Reading a nanobody interface: substitutions against a DUF4440 domain protein

Our target is a DUF4440 domain-containing protein from unclassified Hyphomicrobiales, and the chain we work with may be only one domain of it. Everything I say about binding, structures and outcomes alike, is computed, not measured.

The target sequence is: MERSLLDCATAEIVERHEFFVRWYTDPSPDGAEFARSETAFDAEFVMVTPDGDAHGHAQVIEFLRGARGSADAGFRIAIEAVEPLWQGEDAILVGYVEAQQRDGLSTRRRSSALFVRSEAAPQGVAWRHLQETWLDMKT

The binder is a nanobody, numbered sequentially along its chain, and it starts as: DVQLQESGGGLVQAGGSLRLSCAASGSSLSFFSVGWWRQAPGKEREFVARIFYSGSIELADSVKGRFTISIDSAENTLALQMNRLKPEDTAVYYCFASFDYRYWGQGTQVTVSS

Folding the sequences together gives this model.
């Protein structure tokens, strides 16, 4: 029984952010887990950060690789309000809110993510495009 | 994780110049967009200048033509050259770096006397 694109994307959003928390807070993480997470991102992936910078696949992967063990032990991510925004045959656009606690500060962002069907990806969909906007920020 | 330390603040006469520097450690500034914000007493922190990851530069209208922002990737430092300073430029100046999270320095005081 094939899972819906929404179920795949929702699971990918949650699992990937759980991985980010483990990766950022663990000084000796499982290298196989990082390699599996790399397959979650489409080769043409672009991330537009909350402050407006666009980064391609290679830059995002290189940043993540260097982020190992770099966050405080209190770093947490909660995913909220996952909703489908548009769905095609082999792609889905999903909106969600990401709440973080990091360095004793709380932040929130609204994210829009385009996923494409991918057999190689851990949840059957790959991140193709991510755009994020700060919530509760003046600029 | 990147740590930022500003330097070069001080007291300067109106019309004078000052160069701020921001030394980064823990990560290369090349991963980030980087810039400067400032906060005057009793006011909210306001944007001054930014170099986007793309290399594009944005300056606040109040400092265009007077301030120049630059990055030295080899030294992992960010600079703000401030010319024709005015008393209204008096503030604590904060270096920032941003990817999907904002990192701030502790600030350096700039005071412009008439």
């Amino acid at each position: 029984m094939e899972r819906s694109l929404l179920d795949c994307a929702t699971a990918e959003i949650v699992e990937r952010h759980e991985f980010f928390v483990r990766w950022y807070t663990d000084p000796s993480p499982d290298g196989a887990e990082f390699a599996r997470s790399e397959t979650a991102f489409d080769a043409e992936f672009v991330m537009v950060t909350p402050d407006g910078d666009a980064h391609g696949h290679a830059q995002v992967i290189e940043f993540l690789r260097g982020a190992r063990g770099s966050a405080d032990a209190g770093f947490r991510i909660a995913i909220e309000a996952v909703e489908p925004l548009w769905q095609g045959e082999d792609a889905i656009l999903v909106g969600y809110v990401e709440a973080q606690q990091r360095d004793g500060l709380s932040t929130r962002r609204r994210s829009s993510a385009l996923f494409v069907r991918s057999e190689a990806a851990p949840q059957g969909v790959a991140w193709r495009h991510l755009q994020e906007t700060w919530l509760d920020m003046k600029t | 994780d990147v740590q930022l330390q500003e330097s070069g603040g001080g007291l300067v006469q109106a019309g004078g110049s000052l160069r701020l520097s921001c030394a980064a450690s823990g990560s290369s500034l090349s991963f980030f967009s980087v810039g400067w914000w400032r906060q005057a007493p009793g006011k909210e922190r306001e944007f001054v200048a930014r170099i986007f990851y793309s290399g594009s530069i944005e300056l606040a209208d109040s400092v265009k033509g007077r301030f120049t922002i630059s990055i030295d990737s080899a030294e992992n430092t960010l600079a703000l050259q401030m010319n024709r300073l005015k008393p209204e430029d008096t503030a604590v100046y904060y270096c920032f770096a941003s990817f999907d999270y904002r990192y701030w320095g502790q600030g350096t005081q700039v005071t412009v006397s008439s």

The target site is mixed. Around D51 and D53 it is acidic. Next to that lies a patch with H55, Q59, V60 and F63, and beyond it Y24, M47, R102, R109 and W134. In the starting model, the binder's CDR1 places F31 and F32 near the target's F63. In CDR2, R50 pairs with D53, and Y53 lies over H55 and Q59. CDR3 supplies F99 against H55, V60 and F63, while the binder's own R102 pairs with D51.

Each trial is compared with the reference, the best design so far, and replaces it only by scoring above it.

1. Trial 1 is F52->Y + F99->I, one substitution in CDR2 and one in CDR3. It scores far below the reference, which stays. F99 lies against the target's H55, V60 and F63; I99 keeps its backbone hydrogen bond to T49 but touches only F63. Y52, like F52, makes only slight contact. The likely reason is that isoleucine lacks the flat aromatic ring that covered this patch.

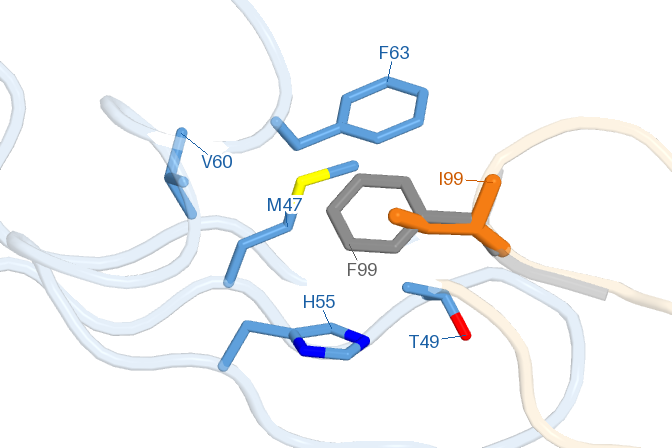
F99->I, with the old side chain in gray, the new one in orange, and the target's M47, T49, H55, V60 and F63 in blue. These views use one predicted model apiece and draw its polar contacts as dashes; some don't hold up in repeat predictions, and the text doesn't count them.

2. Trial 2 is Y53->D in CDR2 + D100->F in CDR3. The pair scores far below the reference, so nothing carries forward. Y53 packs on D53, H55 and Q59 of the target; D53 of the binder hydrogen-bonds to H55 but sits close to the target's D53, also negative. F100 gains packing on F63 and L64. Repulsion between the two acids probably hurts, though the trial cannot separate the two substitutions.

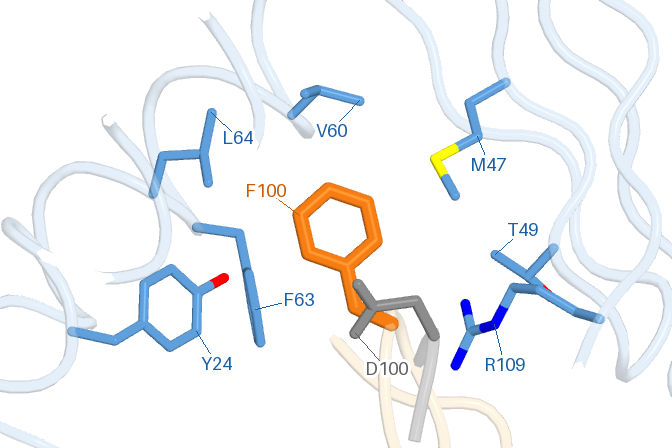
D100->F beside the target's Y24, M47, V60, F63, L64 and R109.

3. Trial 3 is R50->G in CDR2 + Y101->R in CDR3. It lands far below the reference, and the reference is kept. R50 had bonded to the backbone of D51 and paired with D53, while Y101 packed on the target's R102 and hydrogen-bonded to D103. The new model gives no trustworthy placement for either replacement. Glycine has no side chain to offer the acids, which may be part of the story.

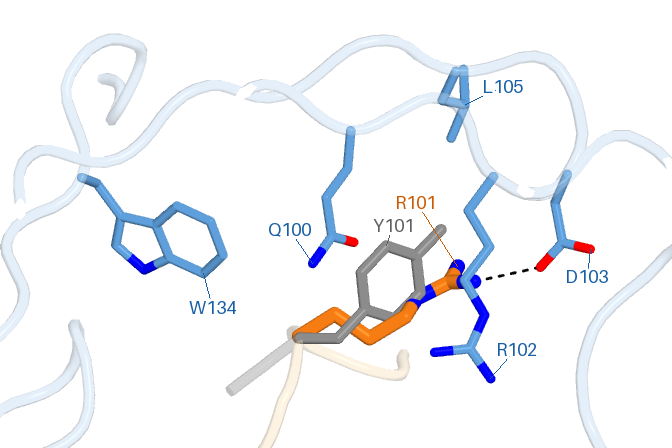
Y101->R near the target's Q100, R102, D103, L105 and W134.

4. Trial 4 is F31->W in CDR1 + S54->T in CDR2. Again the score is far below, and the reference stands. F31 packs on the target's E62 and F63; W31 shifts to Q59 and E62, losing F63. Position 54 only grazes D53 before and after. The bulk of tryptophan may fit poorly here, but these contacts alone don't account for so large a drop.

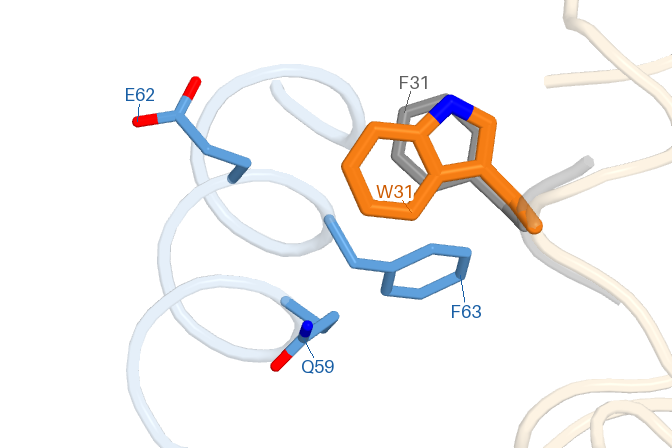
F31->W beside the target's Q59, E62 and F63.

5. Trial 5 is S98->N + D100->I + R102->I, all in CDR3. This triple scores far below the reference and is dropped. Before it, S98 hydrogen-bonds to D51, D100 packs on M47, and the binder's R102 pairs with D51 while packing on W134 and M137. Afterwards the pose is too uncertain to read. Losing the positive charge opposite D51 is a plausible cause, but three changes came together.

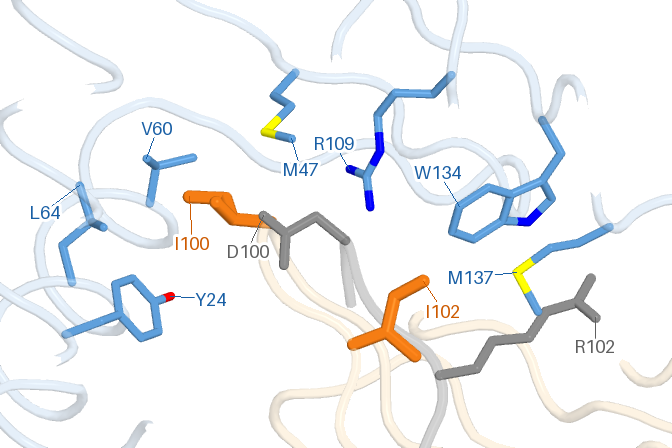
D100->I and R102->I among the target's Y24, M47, V60, L64, R109, W134 and M137.

6. Trial 6 is S33->G in CDR1 + F99->G in CDR3. It scores far below, leaving the reference unchanged. S33 had hydrogen-bonded to the target's D53, and F99 had covered H55, V60 and F63. With both side chains gone, the model no longer commits to an arrangement. Glycine probably leaves the patch around F63 uncovered.

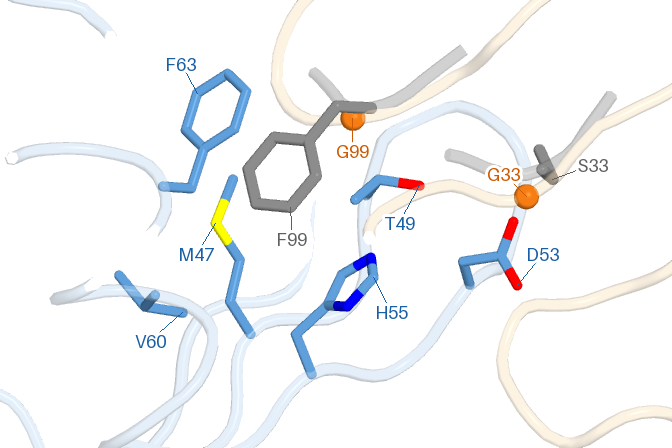
S33->G and F99->G with the target's M47, T49, D53, H55, V60 and F63.

7. Trial 7 is F52->N in CDR2 + S98->P in CDR3. The result is far below the reference, which we keep. P98 still packs on D51 but lacks the hydrogen bond S98 made there, and N52 makes no lasting contact. Nearby, R50 lets go of D51, while Y53 swaps its backbone bond to D53 for contacts with A54. Proline's side chain cannot hydrogen-bond, which probably contributes.

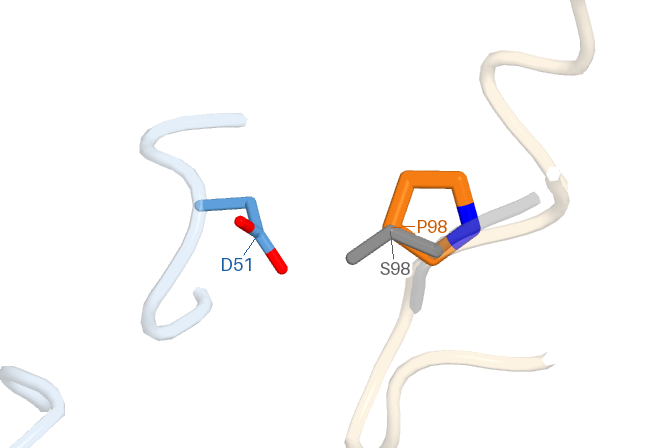
S98->P beside the target's D51.

8. Trial 8 is F52->G in CDR2 + D100->L in CDR3. It, too, scores far below, and the reference holds. F52 had only brushed the target around D51 to D53; D100 had packed on M47, with a backbone hydrogen bond to R109. Neither new residue has a reliable position to interpret. An uncharged leucine near R109 may be a poor exchange for an acid.

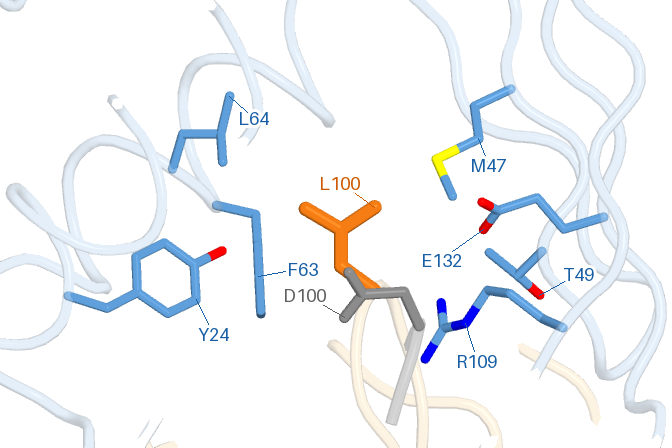
D100->L near the target's Y24, M47, T49, F63, L64, R109 and E132.

9. Trial 9 is F31->L in CDR1 + S54->G in CDR2. It scores level with the reference, so the reference is not replaced. L31 keeps its packing on the target's E62 but loses F63. G54 gives up a contact that was faint anyway, and D1 gains a backbone-to-backbone hydrogen bond with G66. Leucine is still greasy enough, it seems, to be tolerated here.

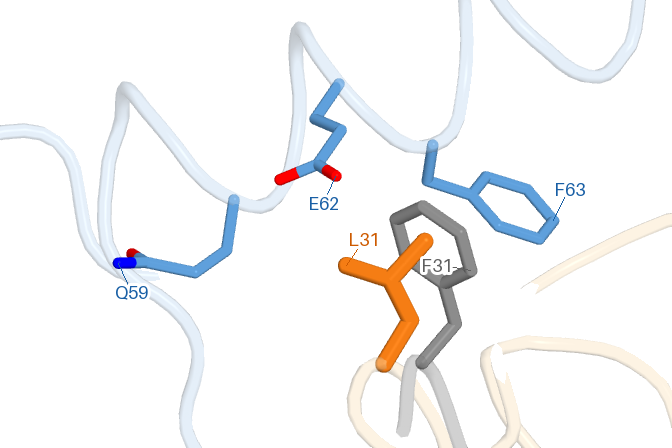
F31->L beside the target's Q59, E62 and F63.

10. Trial 10 is Y53->K in CDR2 + R102->H in CDR3. It falls far below the reference and is set aside. K53 does well on paper, keeping the backbone bond to D53 and adding hydrogen bonds to H55 and Q59. H102, however, retains only a hydrogen bond to D51, without the packing on W134 and M137, and R50 loses its pairing with D53. Histidine is shorter than arginine and usually carries less charge, a likely handicap.

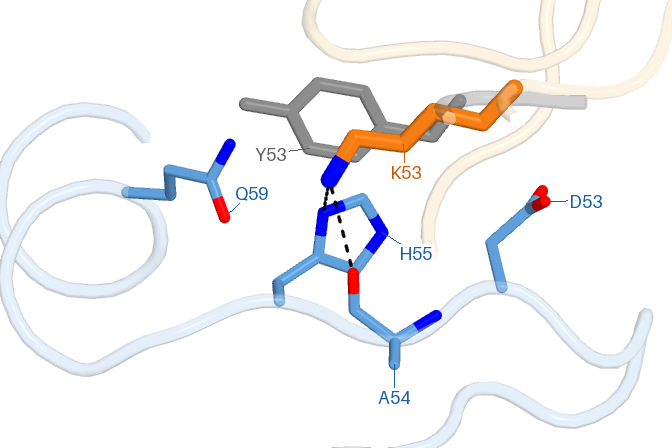
Y53->K with the target's D53, A54, H55 and Q59.

11. Trial 11 is S27->M in CDR1 + D100->E in CDR3. It scores above the reference and becomes the new reference. M27 packs on F63 and G66, where S27 touched nothing. E100 packs on Y24 and F63, hydrogen-bonds to Y24 and pairs with the target's R102, keeping the backbone bond to R109. The longer acid probably reaches a positive charge that aspartate did not, though the share owed to M27 is unknown.

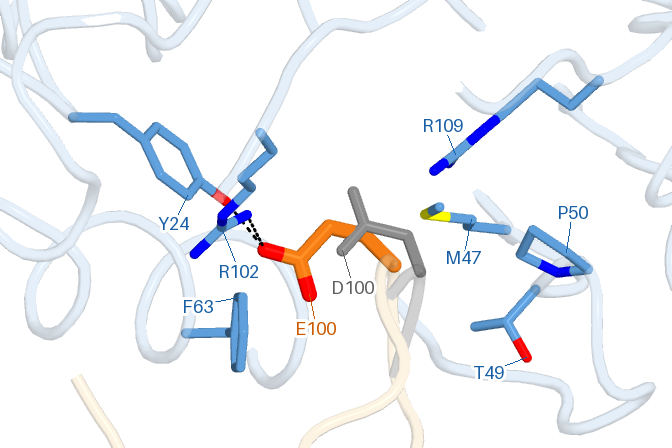
D100->E among the target's Y24, M47, T49, P50, F63, R102 and R109.

12. Trial 12 is F32->Y in CDR1 + Y101->E in CDR3, built on M27 and E100. It scores far below, and that reference remains. Y32 still packs on F63. E101 forms a salt bridge with the target's R102 but gives up the packing there and the hydrogen bond to D103, and M27 loses its contacts. One good charge pair apparently doesn't replace an aromatic side chain.

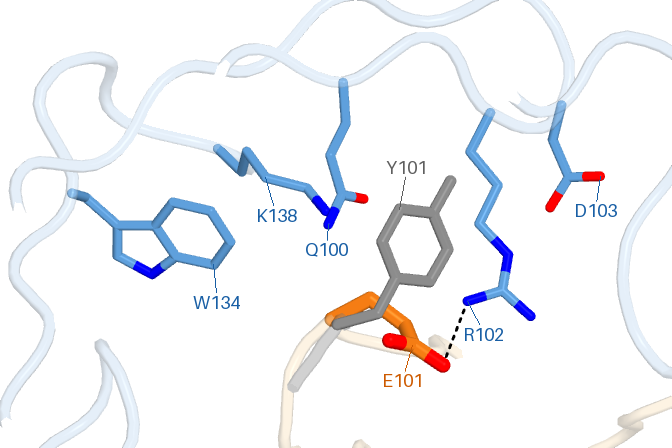
Y101->E near the target's Q100, R102, D103, W134 and K138.

13. Trial 13 is F99->D + Y101->K, both in CDR3. The score is far below the reference, which stays in place. F99 had packed on T49, H55, V60 and F63, and Y101 on R102 and D103 of the target. The replacements cannot be placed with any certainty. A charged aspartate probably suits the greasy part of that patch badly.

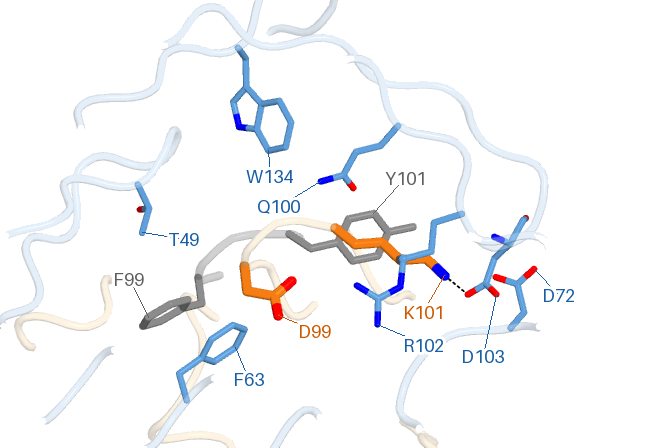
F99->D and Y101->K with the target's T49, F63, D72, Q100, R102, D103 and W134.

14. Trial 14 is F32->M in CDR1 + R50->K in CDR2 + F99->T in CDR3. It ends far below the reference, so none of the three is adopted. F32 had packed on F63, and R50 had paired with D53. No dependable pose emerges from which to read the new contacts. Threonine is small and has no ring, so it likely covers less than F99 did.

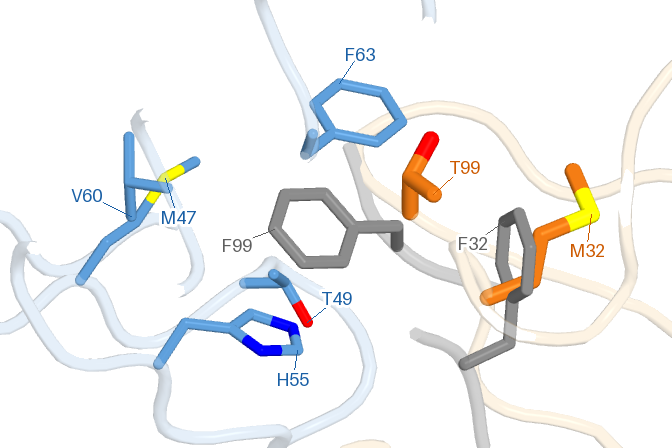
F32->M and F99->T beside the target's M47, T49, H55, V60 and F63.

15. Trial 15 is F31->L in CDR1 + Y101->W in CDR3. It scores above the reference and takes its place. W101 packs on the target's Y24, F63, F75 and R102 and hydrogen-bonds to Q100. L31 touches Q59, E62 and F63. There is a cost: E100 loses Y24 and its pairing with R102, and now sits near E98. Tryptophan's larger aromatic surface probably pays for that, though L31 may also help.

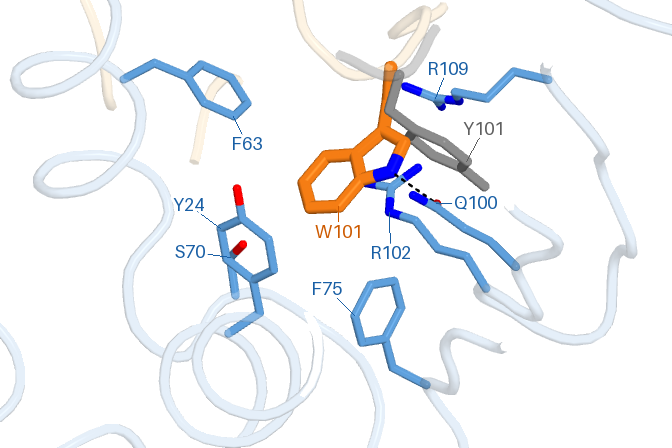
Y101->W among the target's Y24, F63, S70, F75, Q100, R102 and R109.

16. Trial 16 is S33->R in CDR1 + Y53->S in CDR2 + R102->A in CDR3, now on top of L31 and W101. It scores far below, and the reference is unchanged. R33 does pair with D51, and S53 hydrogen-bonds to D53 and A54. But S53 no longer covers H55 and Q59, A102 touches nothing, and R50 releases D51. The new arginine apparently cannot make up for two shortened side chains.

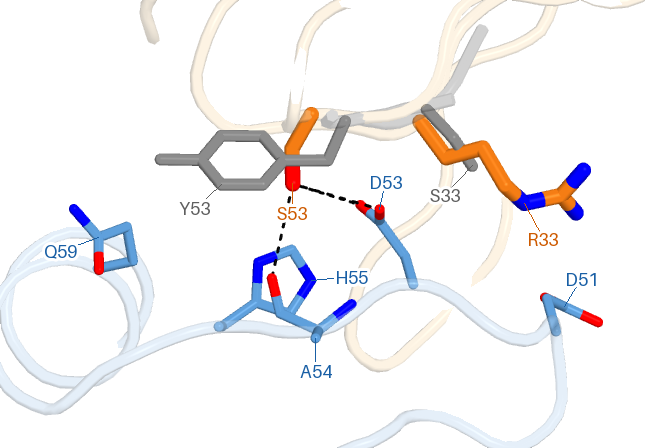
S33->R and Y53->S with the target's D51, D53, A54, H55 and Q59.

17. Trial 17 is L29->I + S33->L in CDR1, with F52->R in CDR2. It scores above the reference, and all three carry forward. L33 packs on D51 and D53, with a backbone hydrogen bond to D53, and the side chain of R52 hydrogen-bonds to the backbone of G52. I29 touches nothing, as L29 did. R50 loses its contacts with D51 and D53. The longer side chains at 33 and 52 may compensate, but their shares can't be separated.

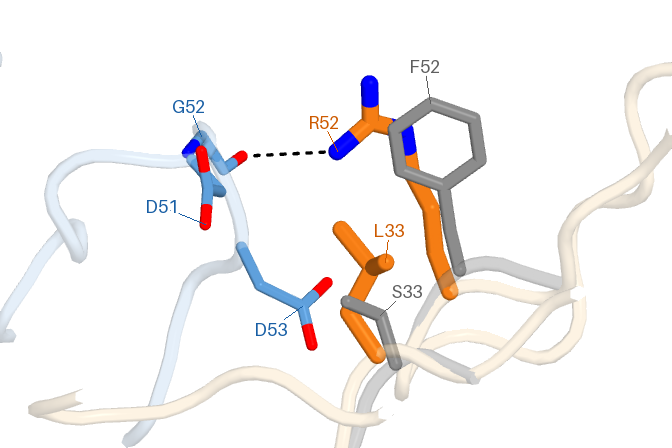
S33->L and F52->R beside the target's D51, G52 and D53.

18. Trial 18 is L31->V in CDR1 + Y53->F in CDR2. It scores below the reference, which therefore stands. V31 keeps E62 but loses Q59 and F63, while gaining a backbone hydrogen bond to H55. F53 still packs on H55 and Q59, but without the hydroxyl it cannot make the side-chain hydrogen bond to Q59. Less reach at 31 and less polarity at 53 both plausibly count.

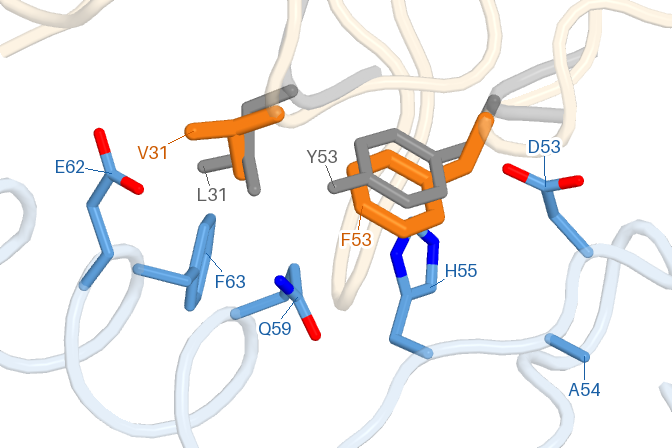
L31->V and Y53->F with the target's D53, A54, H55, Q59, E62 and F63.

That was the last trial. The best design is the one from trial 17, which scores far above the start, with a confidently predicted interface. Its sequence is: DVQLQESGGGLVQAGGSLRLSCAASGMSISLFLVGWWRQAPGKEREFVARIRYSGSIELADSVKGRFTISIDSAENTLALQMNRLKPEDTAVYYCFASFEWRYWGQGTQVTVSS

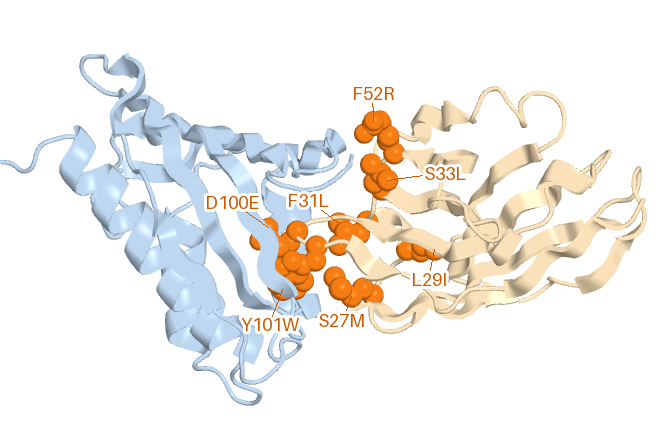
The whole final complex, with the target in pale blue, the binder in pale orange, and the side chains that differ from the start as orange spheres.

So what does this target want from a binder? The predictions favor an aromatic center in CDR3. Keep phenylalanine at 99, over H55, V60 and F63: isoleucine, glycine, aspartate and threonine all appear in trials that fall far below. At 101 they favor a large aromatic, tryptophan in the best design, over arginine, lysine or glutamate. At 100 they favor glutamate, which in the final model pairs with the target's R109; phenylalanine, isoleucine and leucine all sit in losing combinations.

For the acidic side, keep arginine at 102 to meet D51, and serine at 98 to hydrogen-bond there. In CDR2, tyrosine at 53 offers both a ring and a hydroxyl to H55 and Q59, and arginine at 52 belongs to the best combination. In CDR1, leucine at 31 and 33, phenylalanine at 32 and methionine at 27 complete the favored set.

What to avoid is trimming the side chains that cover the F63 patch, removing the positive charge facing D51, or setting an acid against D53. Keep some doubt, though: every trial changed at least two positions, so these are preferences of whole combinations, and no single substitution has been proved on its own.